Researcher: The target is a BTB domain-containing protein from Pristionchus fissidentatus, possibly just one domain: MFYGDFQEKGKEEIELKDVSHEEFIELLYVIYPSYRPISMYTYRFIADLADRFQMKYAMDRVEEYLTRAWAVNTMQKLVVADEFRLDVLKMHCLQKYTSLKEIKALESLPEFKAFSHETKSAFCLRLLELIE

The starting binder is a nanobody: QVQLQESGGGLVQAGGSLRLSCAVSGITFSEASMYWYRQAPGKQRELVAIIFYDGITNYADSAKGRFTISRDNTKNTVYLQMDNLKPEDTAVYYCNADYRGKDYWGQGTQVTVSS

Where do they meet?

Modeller: The binder's CDR loops cover helices and loops around target N73 and T74, and from K96 to L109. Numbering is sequential along each chain, with no antibody scheme. Every structure and binding outcome here is a computational prediction, not a measurement.

Researcher: Is D to W at position 98 of the binder bad news for binding?

Modeller: Yes, predicted binding suffers badly. In CDR3, D98 hydrogen-bonds to target S99 and lies against K101, though near the like-charged E102. The mutant has no reliable pose; tryptophan may be too bulky for this polar spot.

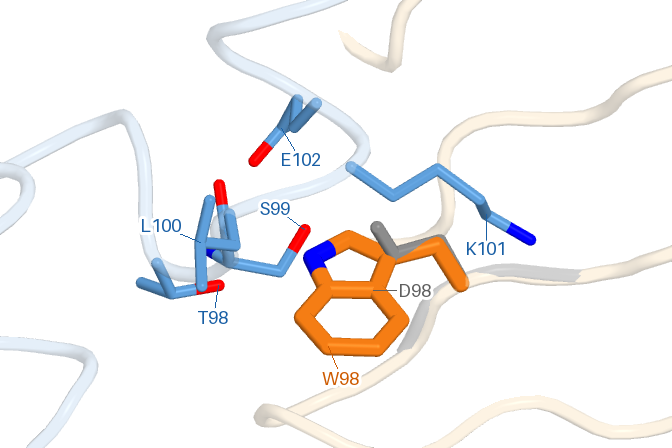
D to W at position 98, overlaid on the earlier pose, with the old side chain gray, the new orange, and target residues including S99, K101 and E102 blue. Here and below, any dashes link polar atoms that lie close in one sampled model; only those that persist from model to model count as bonds in the text.

Researcher: What happens with I to S at position 56?

Modeller: Binding probably deteriorates. I56, in CDR2, rests against target N73. The mutant's placement is uncertain, but little serine presumably covers too little surface.

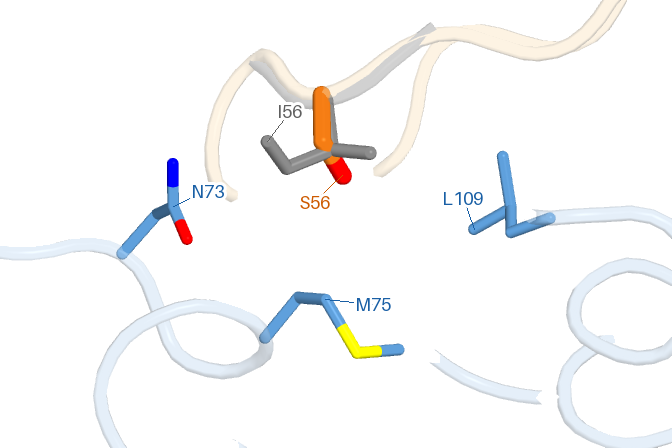
I to S at position 56, overlaid on the earlier pose by target N73, M75 and L109.

Researcher: True or false: D to E at position 54 would boost affinity.

Modeller: False; predicted affinity falls. D54, in CDR2, touches target N73 and hydrogen-bonds to the T74 backbone. Glutamate gives no dependable pose. It keeps the charge, so its extra length may be the problem.

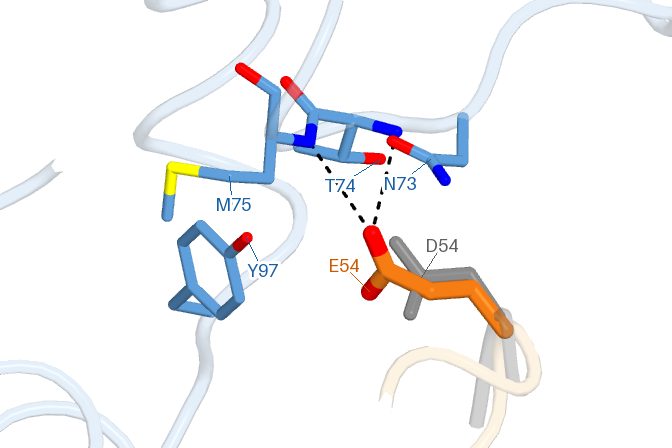
D to E at position 54, with target N73, T74, M75 and Y97.

Researcher: Is the mutant with N to G at position 58 worse than the best design so far?

Modeller: Yes, it is predicted to be far worse. N58, in CDR2, hydrogen-bonds to target S108 and the A105 backbone, and leans on L109. The mutant cannot be placed confidently, perhaps because glycine leaves that patch uncovered.

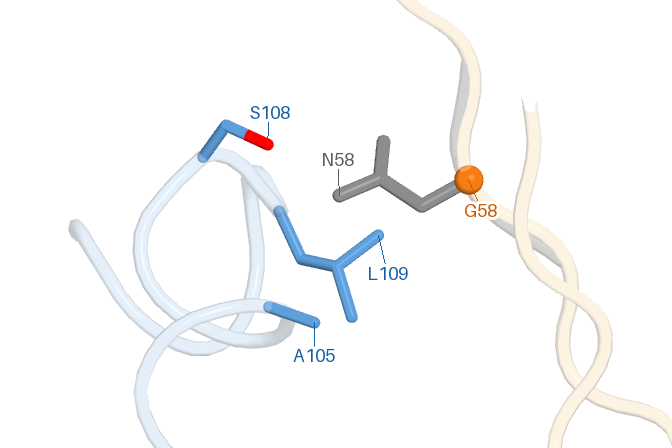
N to G at position 58, overlaid on the earlier pose by target A105, S108 and L109.

Researcher: Does G to S at position 101 outperform the best design so far?

Modeller: No, they perform alike in the predictions. The binder's G101, in CDR3, only grazes target T98 and S99. Serine adds a hydrogen bond to the T98 backbone, perhaps worth little because water offers similar bonds. Glycine stays.

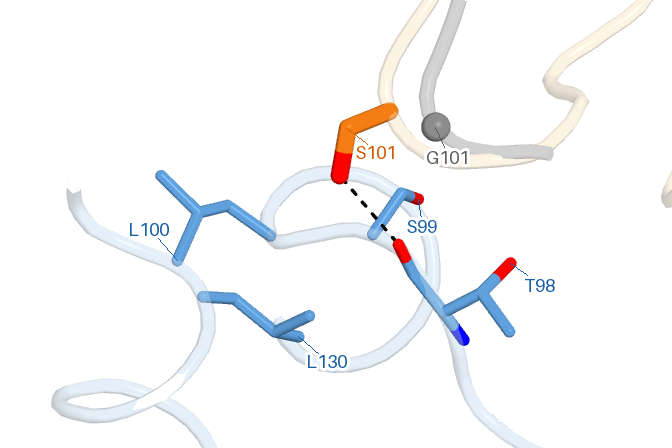
G to S at position 101, with target T98, S99 and L100.

Researcher: With F to G at position 52, does the binder hold on as well?

Modeller: No, its predicted hold is much weaker. The F52 ring, in CDR2, sits against target E102, A105 and L106. No trustworthy pose emerges with glycine, which likely leaves a hole in the interface.

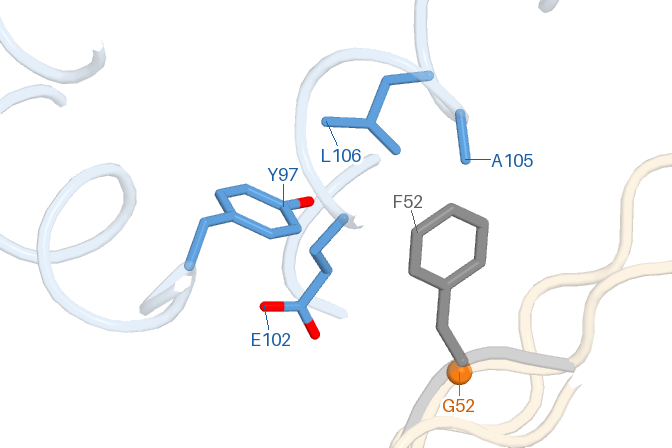
F to G at position 52, overlaid on the earlier pose by target E102, A105 and L106.

Researcher: Is F to P at position 52 bad news?

Modeller: Yes, modelled binding suffers severely, and the pose is again uncertain. Proline is nonpolar, but probably cannot match the ring's reach toward target A105 and L106, and may distort the backbone.

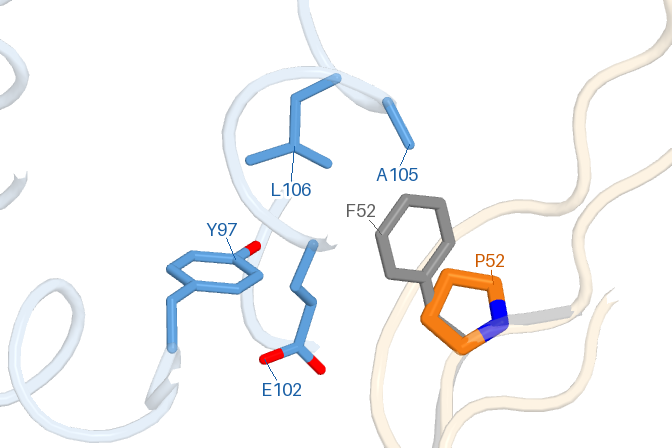
F to P at position 52, overlaid on the earlier pose by target E102, A105 and L106.

Researcher: What happens with D to Y at position 54?

Modeller: Binding probably deteriorates sharply. The mutant's contacts cannot be trusted, but a large ring seems a poor substitute for the short aspartate bonded to the target's T74 backbone.

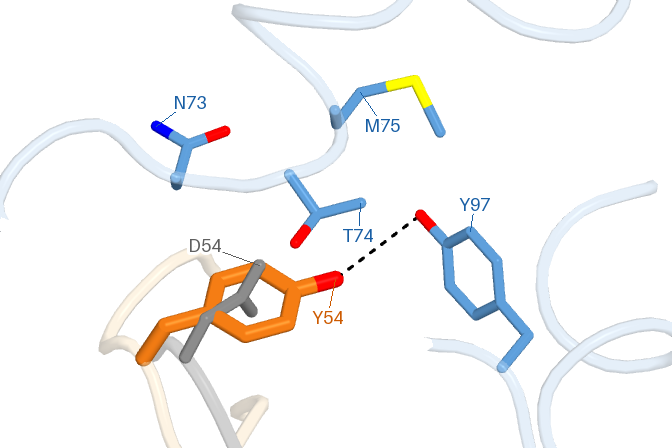
D to Y at position 54, with target N73, T74, M75 and Y97.

Researcher: True or false: S to V at position 33 would raise affinity.

Modeller: False; computed affinity drops. S33, in CDR1, touches target E102 and hydrogen-bonds to it. Valine yields no clear pose, plausibly because it has no hydrogen-bond donor to offer that carboxylate.

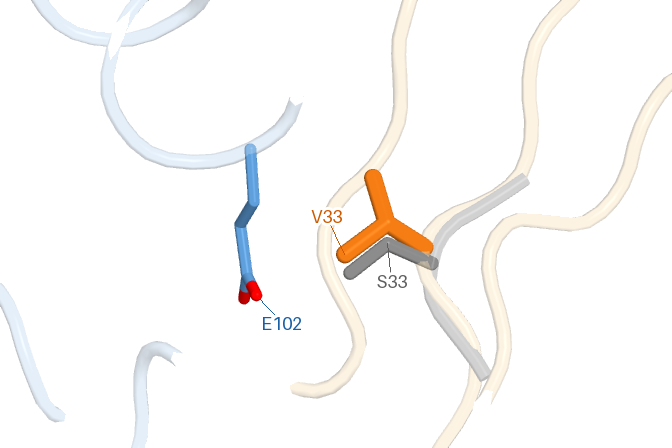
S to V at position 33, with target E102.

Researcher: Is T to I at position 57 worse than the best design so far?

Modeller: Yes, it is predicted to be worse, with an unreliable pose. T57, in CDR2, hardly reaches target L109, so the contacts don't explain the loss.

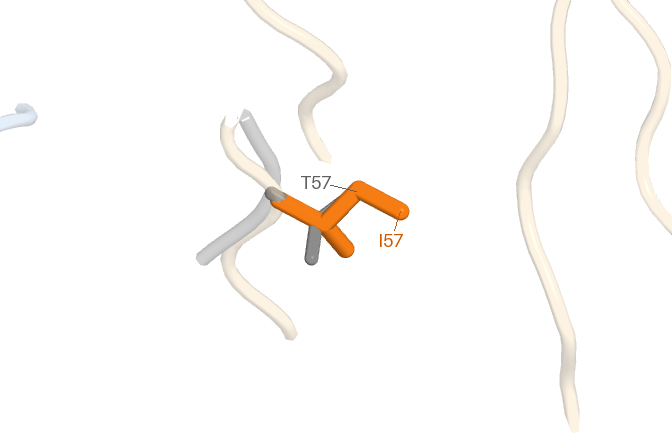
T to I at position 57, with no target residue near enough to draw.

Researcher: Does I to F at position 56 outperform the best design so far?

Modeller: Yes, it does in the predictions. Phenylalanine keeps isoleucine's contact with target N73 and reaches M75 and L109, while binder F52 gains target Y97. The larger ring probably buries more hydrophobic surface. This mutant becomes the best design so far.

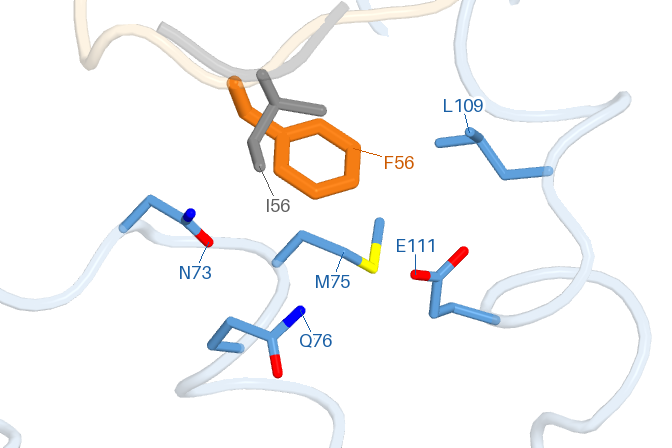
I to F at position 56, with target N73, M75 and L109.

Researcher: With S to D at position 33, does the binder still hold on as well?

Modeller: No, it is expected to hold far less well. The pose is unresolved, but replacing serine's hydroxyl with a negative charge beside target E102 likely turns a hydrogen bond into repulsion.

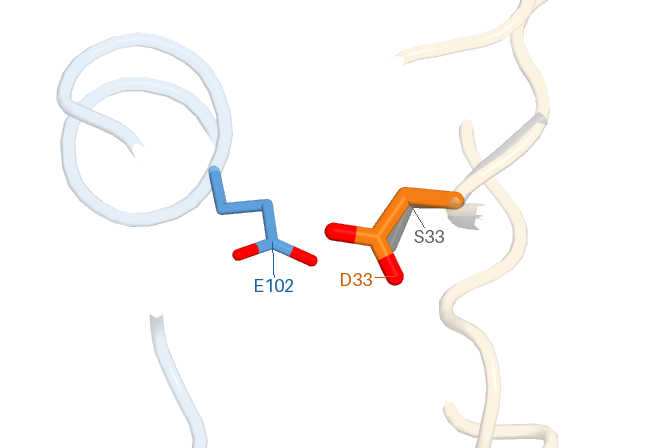
S to D at position 33, overlaid on the earlier pose by target E102.

Researcher: Is N to L at position 58 bad news?

Modeller: No, the prediction is neutral. Leucine gives up asparagine's hydrogen bonds to target A105 and S108 but nestles against A105 and L109, while binder F52 loses A105. Nonpolar contact seems to compensate for the lost bonds. The substitution is not kept.

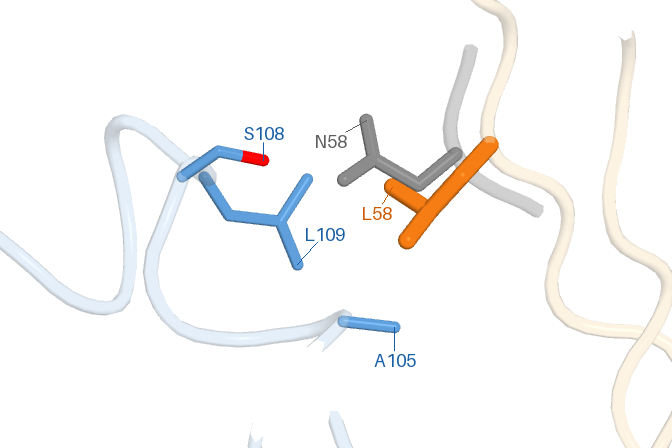
N to L at position 58, with target A105, S108 and L109.

Researcher: What happens with Y to W at position 53?

Modeller: Binding probably improves greatly. In CDR2, Y53 hydrogen-bonds to target T74 and lies against K96. Tryptophan drops that bond but spans K96, Y97 and E102, although binder F52 loses target A105. The broader ring's coverage apparently outweighs both losses. W53 joins F56 in the best design so far.

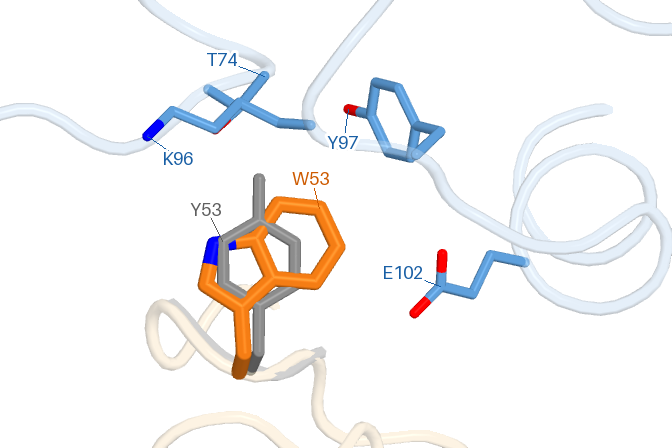
Y to W at position 53, with target T74, K96, Y97 and E102.

Researcher: True or false: S to T at position 33 would boost affinity.

Modeller: False; predicted affinity stays level. Threonine keeps serine's contact and hydrogen bond with target E102, and binder Y37 gains a hydrogen bond to target K101. Since threonine is shaped like valine, its hydroxyl is probably what preserves binding. Serine stays.

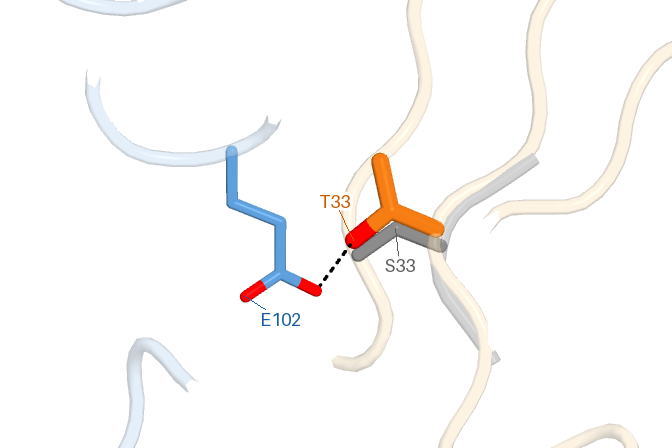
S to T at position 33, with target E102.

Researcher: Is N to I at position 58 worse than the best design so far?

Modeller: No, it is predicted to be better. Isoleucine trades asparagine's hydrogen bonds for packing against target A105 and L109. Binder D98 gains contact with target K101, while binder Y37 and I50 lose K101 and A105, respectively. Leucine touches the same pair, so contacts alone don't explain the difference; isoleucine's branching may fit better. I58 is carried forward.

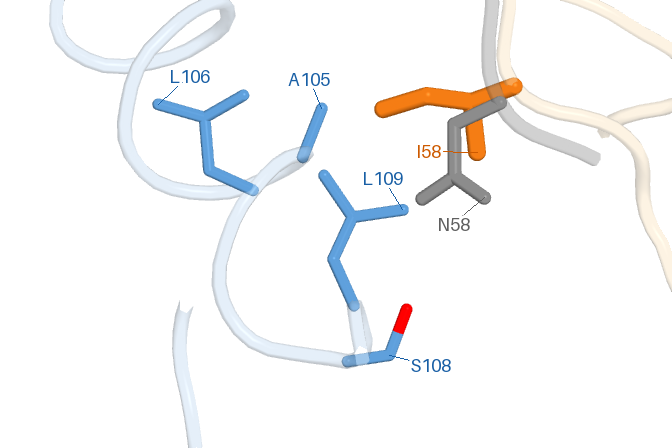
N to I at position 58, with target A105, S108 and L109.

Researcher: Does S to R at position 33 outperform the best design so far?

Modeller: No, their modelled binding is alike. Arginine replaces serine's hydrogen bond to target E102 with a salt bridge, and hydrogen-bonds to target T98 and the K96 backbone. Binder D98 no longer sits close to E102, but F52 and W53 also lose their packing against it, which may cancel the gains. Serine stays.

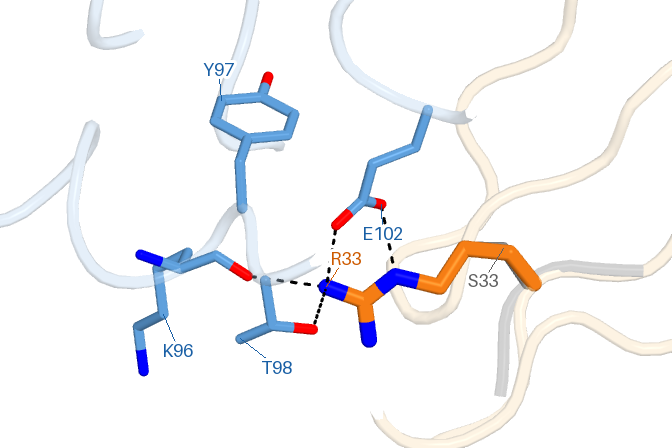
S to R at position 33, with target K96, T98 and E102.

Researcher: With D to Y at position 54 on this newer background, does the binder hold on as well?

Modeller: No, the predicted hold is much weaker. D54 here touches target N73 and hydrogen-bonds to both the backbone and side chain of T74. Tyrosine makes neither bond and settles against T74, K96 and Y97, while binder W53 loses target Y97 and E102. It appears to remove an anchor and crowd its neighbour.

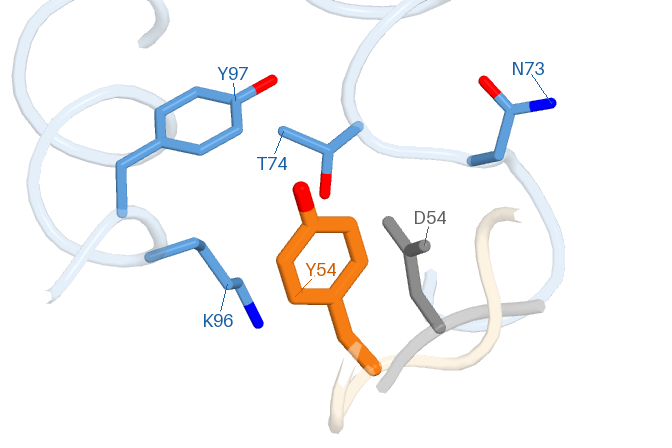
D to Y at position 54, with target N73, T74, K96 and Y97.

Researcher: Which design is best overall?

Modeller: The one combining Y to W at position 53, I to F at position 56 and N to I at position 58, all in CDR2. It is predicted to bind far better than the start, with a confidently modelled interface: QVQLQESGGGLVQAGGSLRLSCAVSGITFSEASMYWYRQAPGKQRELVAIIFWDGFTIYADSAKGRFTISRDNTKNTVYLQMDNLKPEDTAVYYCNADYRGKDYWGQGTQVTVSS

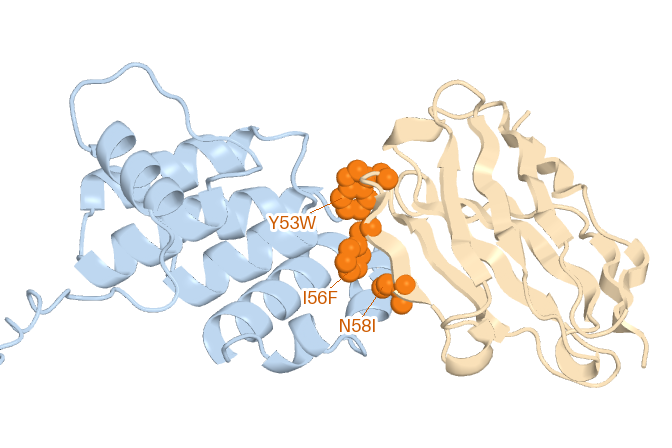
The final complex, with the target pale blue, the binder pale orange, and side chains differing from the start as orange spheres.

Researcher: What does this target want from a binder?

Modeller: The predictions favor a largely hydrophobic CDR2 with polar anchors around it. Binder F52 covers target Y97, E102 and L106; W53 spans K96, Y97 and E102; and F56 reaches N73, M75 and L109. Isoleucine at binder position 58 suits target A105 and L109.

Among the anchors, they favor a short aspartate at binder position 54 for target T74, and a hydrogen-bond donor at 33 for target E102, whether serine, threonine or arginine. Binder D98 pairs with target S99. Binder Y35, N96 and D103 meet target K101 through packing, a hydrogen bond and a salt bridge, respectively, though their importance is untested.

On the binder, the predictions argue against shrinking 52, 56 or 58, lengthening 54, tryptophan at 98, isoleucine at 57, and valine or especially aspartate at 33.